Side-chain swaps in an antibody Fv against a PIN family toxin

One phenylalanine on the target, the second of an adjacent pair, is surrounded by side chains from both VH and VL of the starting antibody Fv. The target is a putative PIN family toxin component of a toxin-antitoxin system from Katanobacteria. None of these binders has been made or assayed, and all structures and binding effects are predictions.

Target sequence: MISATPGNPLNIVLDTNIIISSIFFGGNPEKIIRLTLKKKFNPYISPPIINETLEVLYKKFSFSKELLNQVDKKIKSNFQVVYPLEKIHVLKDEPDNRILETAVAGNCAIIVSGDKEMLKLKKYKNIRILTASEFLKETID

Starting design: VH: QVQLVQSGAEVKKPGSSVKVSCKASDYTFTDYYINWVRQAPGQGLEWIGQINPDNGGTNYNAKFQGRVTITVDKSTTTAYMELSSLRSEDTAVYFCAGARVVYDRTPMVHWGQGTTVTVSS VL: DIQMTQSPSSLSASVGDRVTITCKASQDISGFIAWYQQKPGKAPKFLIYRVDFLGWGVPDRFSGSGSGTDFTLTISSLQPEDFATYFCQQLYSYPWTFGQGTKLEIK

The two are predicted to dock like this:
Amino acid sequence: MISATPGNPLNIVLDTNIIISSIFFGGNPEKIIRLTLKKKFNPYISPPIINETLEVLYKKFSFSKELLNQVDKKIKSNFQVVYPLEKIHVLKDEPDNRILETAVAGNCAIIVSGDKEMLKLKKYKNIRILTASEFLKETID
Amino acid sequence: QVQLVQSGAEVKKPGSSVKVSCKASDYTFTDYYINWVRQAPGQGLEWIGQINPDNGGTNYNAKFQGRVTITVDKSTTTAYMELSSLRSEDTAVYFCAGARVVYDRTPMVHWGQGTTVTVSS
Amino acid sequence: DIQMTQSPSSLSASVGDRVTITCKASQDISGFIAWYQQKPGKAPKFLIYRVDFLGWGVPDRFSGSGSGTDFTLTISSLQPEDFATYFCQQLYSYPWTFGQGTKLEIK
């Protein structure tokens, strides 16, 4: 069980649906984002995940260009952007493989996801895959 | 984690007014439009109006325009709905509900427990 | 005002059944629809937004579909805790309006 220590927060990746849910619905995704803003975690992200997030917000949720720019800026100012060099093809859904690539490039300990295929994997190399609920239980006393 | 806690039940006479409060936990109050929705006994849901707690901007259902006032007190993270000139058909459970201030078309994701208002002579 | 018409107004089903509830808008609402669950004596609980995007923590047996004016909420395998009244709501234009509700009884 890995927990954050003062001055050395855990490196994590949040999947796209965690980010989108935090914007609209609250709950555990919103709590994770709020704790990240308080520097409890070291969130990593890559351009494909940023682009997927913005595209969903644009196409499915009808965000204006101004709102998309605000989201883009907030992500880039609060997440560490990495540029994975290696392609991974473990999962059927190619966007989910971008999550794995990001976690590897960021030397992340945990991926937080609600995706069942990702969760069935449970672990990729030394990277654990947890639901938002599981993640919060393990990292908040 | 976010909770909306409403004031207690009220029994009112026709012609009077009622003011229902909705207190948010100390969580980012200005991140949510506060909506008011009522439900008469055995009936469906009826939207009354909303307020943006950051700038005080309101939108009201025209059915209630002129009888309803929605306000906020940022310092206590409390929204209020006042309905005047009460009639028996105003008997209902009144809910407050929070929708994320992302844009004005977001769903109501946090609901208060409801406040029963009974209007009878 | 946009009218939201649900059908059926009530239905009975057994645990494990697949249940569908429909909602028809009086005009095209461009997918600005939400679904809510309400149990007796409780506040509504948010389920789905933008046709098919599940709220956080909502079981995946719930799904949404539809476009234009016609929308459907589906429960793929009914559980005892799904006994409730279900409402659709349009979020396309003010005033926000709800369907009249569908009461789901478990038999």

Numbering runs sequentially along each chain. Binder residues are marked VH or VL, and unmarked residues belong to the target. The central phenylalanine is F25, which forms a hydrophobic patch with I23, F24, F61 and F63, flanked by charged E30 and K60. Each step alters the incumbent, the best design so far.

The first step swaps R to Y at VL position 50 and G to N at VL position 55. VL R50 rests against K60 and F61 and hydrogen bonds to the K60 backbone, while VL G55 grazes F25. The predicted binding outlook is strongly negative. The variant cannot be placed reliably on the target, so its contacts are unknown. Tyrosine may be unable to reproduce the arginine's hydrogen bond.

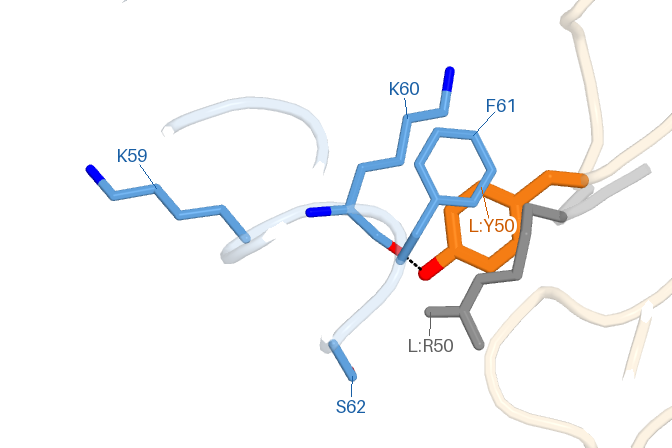
R to Y at VL position 50 beside K60, F61 and S62, with the old side chain gray, the new one orange and target residues blue. Throughout, dashed lines are the polar contacts of just the one model drawn; the discussion ignores those that don't recur across predictions.

Next come R to Y at VH position 100 and P to L at VH position 107. VH R100 forms a salt bridge with E30, hydrogen bonds to the S22 and I23 backbone, and lies against I23 and F24. VH P107 contacts F25. Given these swaps, the variant is expected to fall far short of the incumbent. No dependable binding geometry emerges. Losing either the charge that pairs with E30 or the proline's restraint on the loop could be responsible.

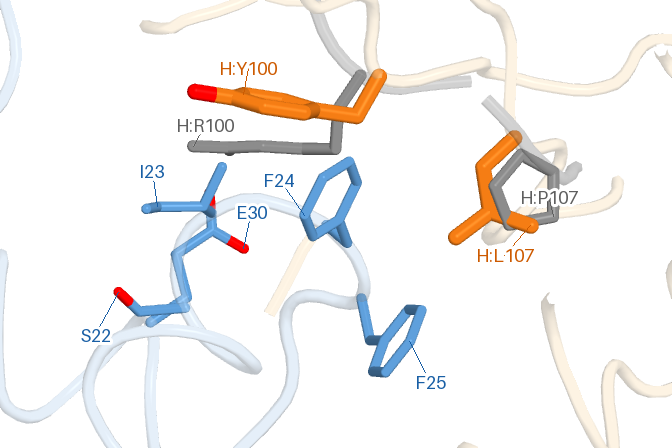
R to Y at VH position 100 and P to L at VH position 107, overlaid on the earlier pose near I23, F24, F25 and E30.

The third step swaps R to S at VL position 50 and D to S at VL position 52. Both original residues engage K60, the arginine at its backbone and the aspartate through a salt bridge. With the serines in place, predicted binding falls steeply, and the pose is uncertain. Short, neutral serine is probably a poor substitute for these charged side chains.

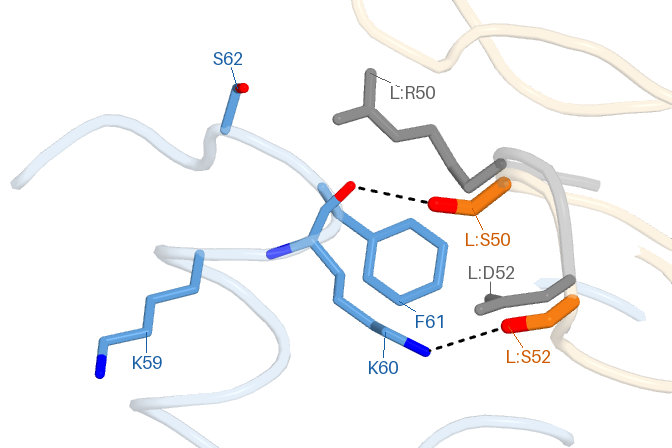
R to S at VL position 50 and D to S at VL position 52, near K60 and F61.

The fourth step swaps V to L at VH position 102, which contacts I23 and F63, and P to M at VH position 107, which contacts F25. Introducing the pair is predicted to lower binding greatly. VH M107 still meets F25, but VH L102 leaves I23 and F63 and only brushes L67. VH R100 also loses its hydrogen bond to S22, VH T106 its contact with F24, and VL Y49 its contact with F25. These scattered losses suggest that the larger side chains displace CDR-H3.

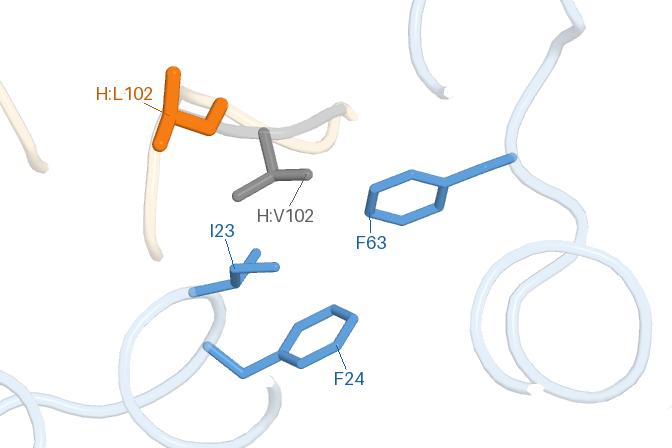
V to L at VH position 102, near I23, F24 and F63.

The fifth step combines V to P at VH position 102, against I23 and F63, with G to L at VL position 55, at the edge of F25. For the binder carrying both, predicted association is heavily disfavored relative to the incumbent. Its placement is unresolved. Proline could distort CDR-H3, or leucine could crowd the space that glycine leaves beside F25.

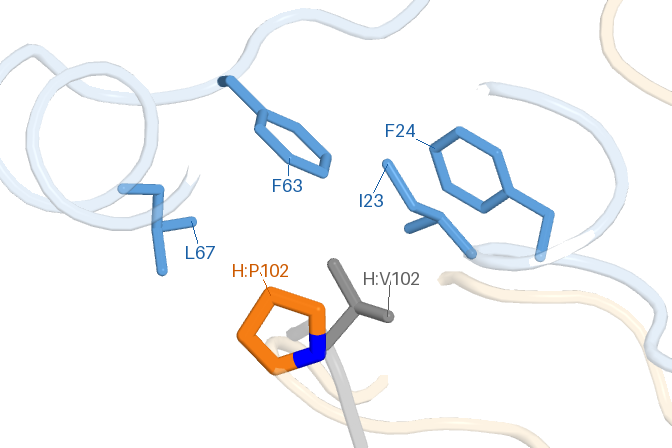
V to P at VH position 102, near I23, F24, F63 and L67.

Consider next Y to K at VL position 49 with G to R at VL position 55. The framework residue VL Y49 lies against F24, F25 and F61, and VL G55 skirts F25. This pair tends to worsen predicted binding severely and yields no trustworthy pose. Positive charges next to the phenylalanines would probably be costly to shield from water, and the tyrosine's broad packing surface is gone.

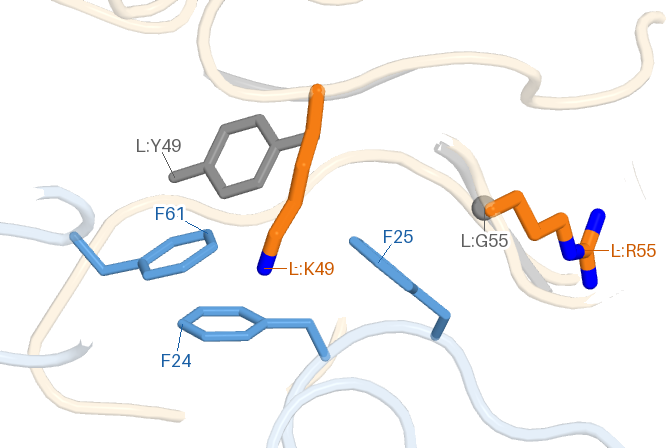
Y to K at VL position 49 and G to R at VL position 55, overlaid on the earlier pose near F24, F25 and F61.

The seventh step swaps V to I at VH position 109, another neighbor of F25. The predicted binding outlook is about neutral, and the incumbent stays. VH I109 keeps the F25 contact while VH P107 loses its own, so the extra methyl group seems to redistribute packing without adding to it.

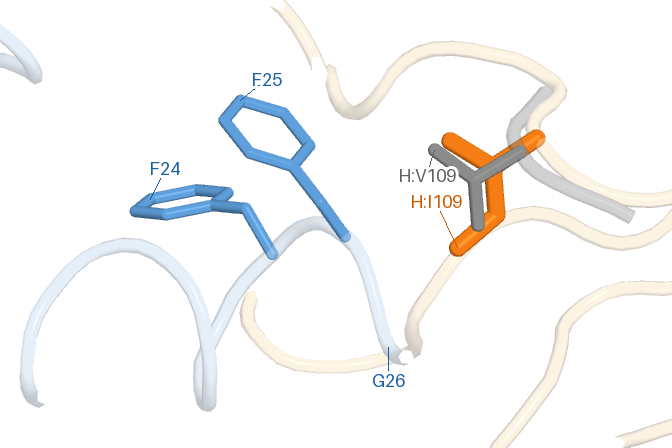
V to I at VH position 109, near F24, F25 and G26.

The eighth step swaps F to L at VL position 53, where the ring touches I20, F25 and F61. Given this swap, the variant is expected to fall short of the incumbent. VL L53 retains F25 and F61 but no longer reaches I20, and VH V102 gains a contact with F24. Leucine's shape may fit this spot less well, although the contacts alone do not settle the cause.

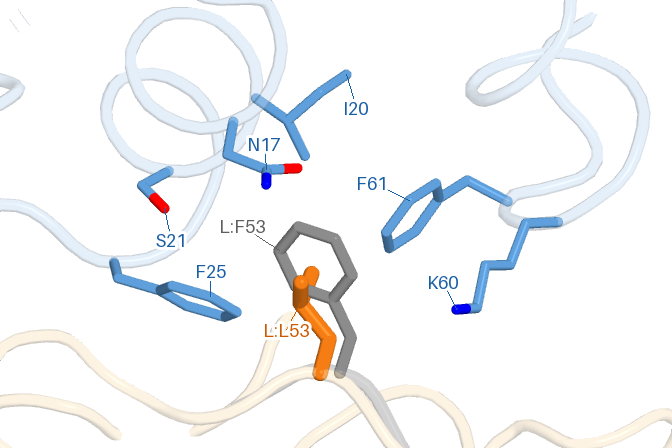
F to L at VL position 53, near I20, F25 and F61.

The ninth step pairs R to L at VH position 100, the partner of E30 and the S22 and I23 backbone, with F to I at VL position 53, which meets I20, F25 and F61. With both in place, predicted binding falls sharply, and no reliable complex results. Leucine can supply neither a salt bridge nor side-chain hydrogen bonds, a plausible cause, but the isoleucine's share is unknown.

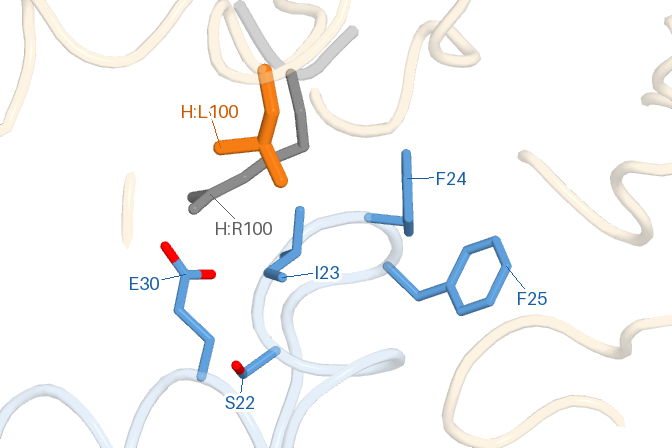
R to L at VH position 100, near S22, I23, F24 and E30.

The tenth step swaps H to Y at VH position 110 and R to Y at VL position 50. VH H110 lightly touches F25, G26 and E30, and VL R50 engages K60 and F61. Introducing these tyrosines is predicted to lower binding drastically, leaving the pose in doubt. VL Y50 is shared with the first step, which casts suspicion on it, though it is never tried alone.

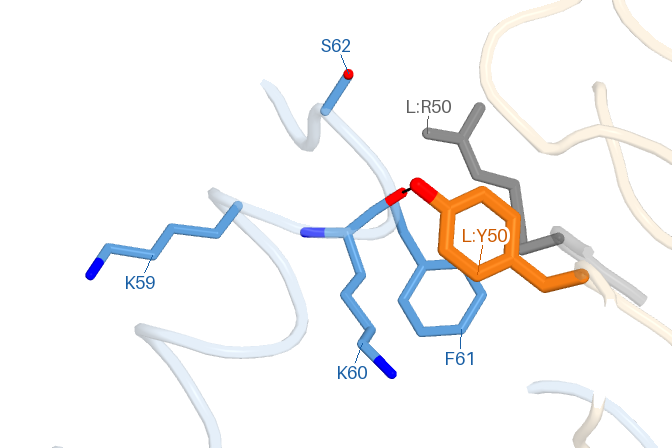
R to Y at VL position 50, near K59, K60, F61 and S62.

The eleventh step swaps Y to R at VH position 103 and P to F at VH position 107. VH Y103 sits against F24 and F63 and hydrogen bonds to the F61 backbone, while VH P107 meets F25. For the binder carrying these swaps, predicted association is strongly disfavored. Its contacts cannot be assigned. Arginine may suit the aromatic patch poorly, and all the variants lacking VH P107 fare badly, albeit always with a second swap.

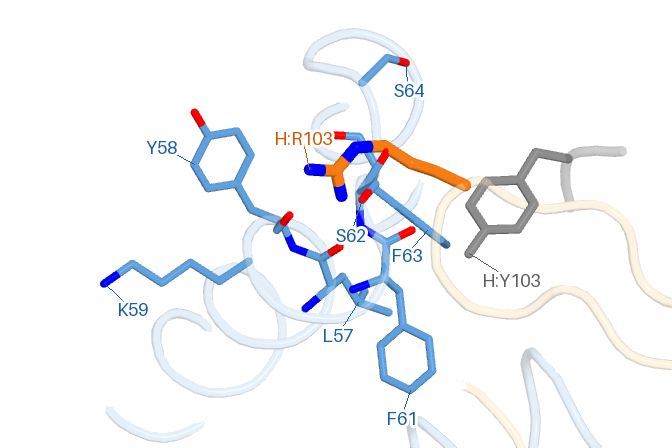
Y to R at VH position 103, overlaid on the earlier pose near F61, S62 and F63.

Consider F to G at VL position 53, which removes the ring contacting I20, F25 and F61. On its own it tends to worsen predicted binding greatly, and no credible pose remains. Glycine probably leaves a gap beside F25 and F61 and may loosen CDR-L2.

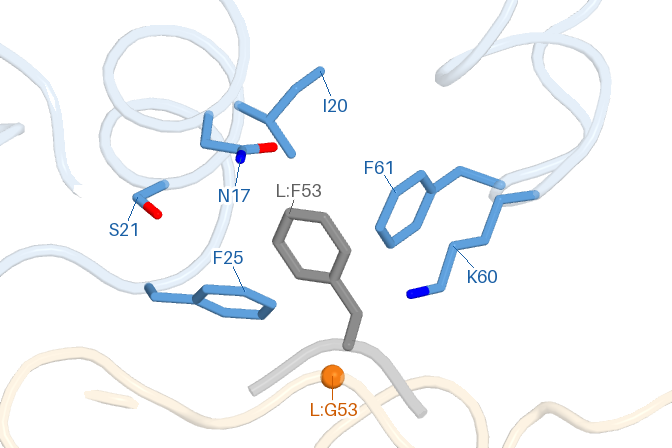
F to G at VL position 53, near I20, F25 and F61.

The thirteenth step swaps D to I at VH position 26, which has no consistent target contact, and F to V at VL position 53, against I20, F25 and F61. The predicted binding outlook is positive, and this variant becomes the incumbent. VH I26 also makes no steady contact. VL V53 keeps F25 and F61, gives up I20 and gains K60, while VL R50 now also hydrogen bonds to S62. Compact valine may let the loop settle closer to K60, but neither swap can be credited alone. The I20 contact appears dispensable, so its loss is unlikely to explain the leucine result by itself.

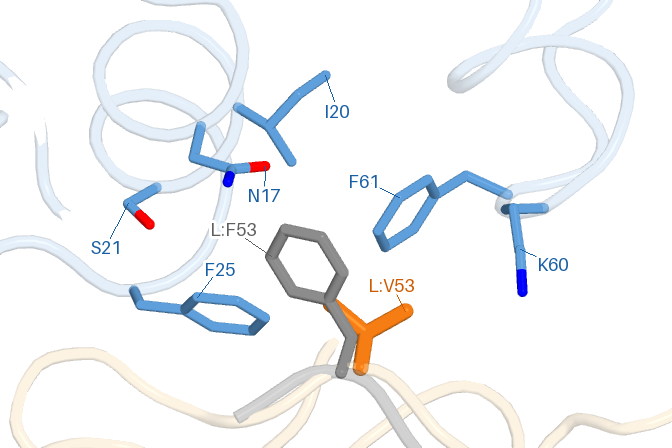
F to V at VL position 53, near I20, F25, K60 and F61.

The fourteenth step swaps R to L at VL position 50 and V to M at VL position 53. VL R50 contacts F61 and hydrogen bonds to S62 and the K60 backbone, and VL V53 touches F25, K60 and F61. Given these swaps, the variant is expected to fall far below the new incumbent. Its position on the target is unclear. Leucine cannot make the arginine's hydrogen bonds, and methionine may fit poorly in valine's space.

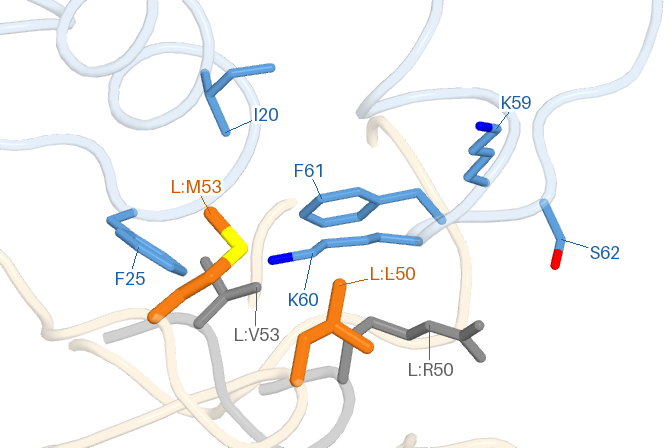
R to L at VL position 50 and V to M at VL position 53, near F25, K60, F61 and S62.

The fifteenth step swaps D to G at VL position 52, the salt bridge partner of K60, and V to A at VL position 53, against F25, K60 and F61. With these in place, predicted binding falls a long way, and the pose is not well defined. The loop probably suffers from shedding charge and hydrophobic surface together.

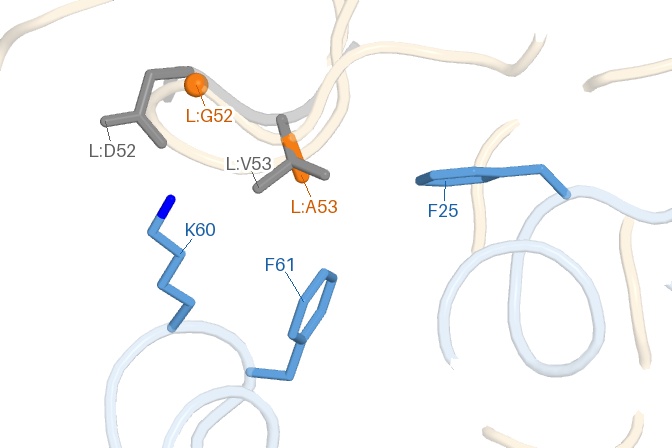
D to G at VL position 52 and V to A at VL position 53, near F25, K60 and F61.

The sixteenth step swaps R to K at VH position 100. In the incumbent, this arginine pairs with E30, touches F24 and hydrogen bonds to the S22 and I23 backbone. Introducing lysine is predicted to raise binding, and the variant becomes the incumbent. VH K100 keeps the salt bridge, the S22 hydrogen bond and the F24 contact, and trades the I23 hydrogen bond for packing against that residue. Its slimmer tip may fit better while preserving the charge that tyrosine and leucine lack.

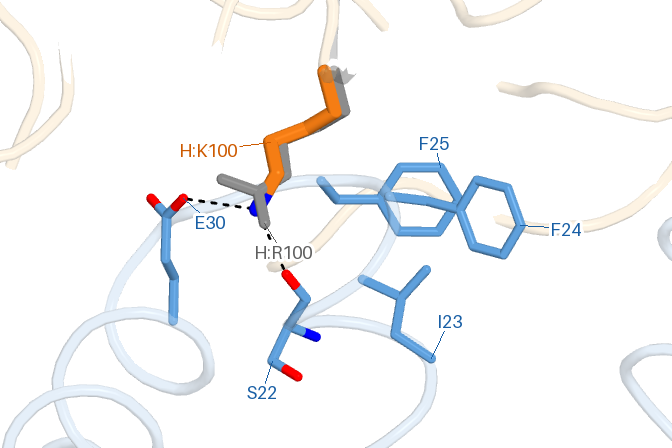
R to K at VH position 100, near S22, I23, F24 and E30.

The best design overall carries D to I at VH position 26, R to K at VH position 100 and F to V at VL position 53. It is predicted to bind better than the starting design, with moderate confidence in the modelled interface.

Final design: VH: QVQLVQSGAEVKKPGSSVKVSCKASIYTFTDYYINWVRQAPGQGLEWIGQINPDNGGTNYNAKFQGRVTITVDKSTTTAYMELSSLRSEDTAVYFCAGAKVVYDRTPMVHWGQGTTVTVSS VL: DIQMTQSPSSLSASVGDRVTITCKASQDISGFIAWYQQKPGKAPKFLIYRVDVLGWGVPDRFSGSGSGTDFTLTISSLQPEDFATYFCQQLYSYPWTFGQGTKLEIK

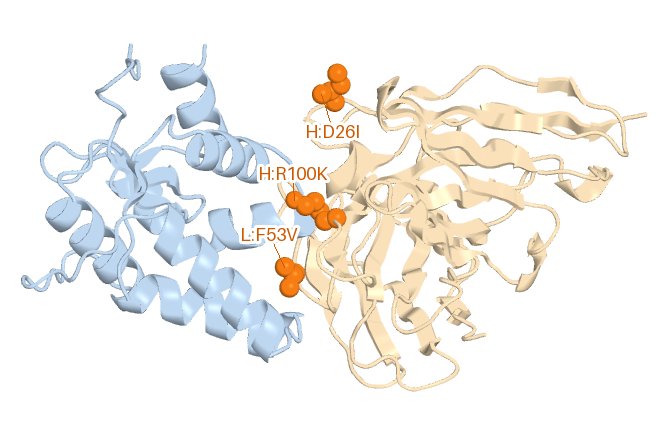
The whole final complex, with the target pale blue, the binder pale orange and the side chains that differ from the start as orange spheres.

For this target, the predictions favor a close-fitting hydrophobic center with charged partners at its edges. The patch of I23, F24, F25, F61 and F63 is covered by aromatic VH Y103, VL F46 and VL Y49 and by compact VH V102, VH P107 and VL V53. VH position 109 accepts valine or isoleucine. E30 favors a positive side chain at VH position 100, preferably lysine, while the K60 region favors a hydrogen bond donor at VL position 50 and an acid at VL position 52, supplied by arginine and aspartate.

The predictions disfavor emptying VL position 53 or putting leucine there. They also argue against neutralizing the charged partners, placing charges against the phenylalanines, enlarging VH V102 or VH P107, and replacing VL G55, although those warnings rest on paired swaps whose separate effects are unknown.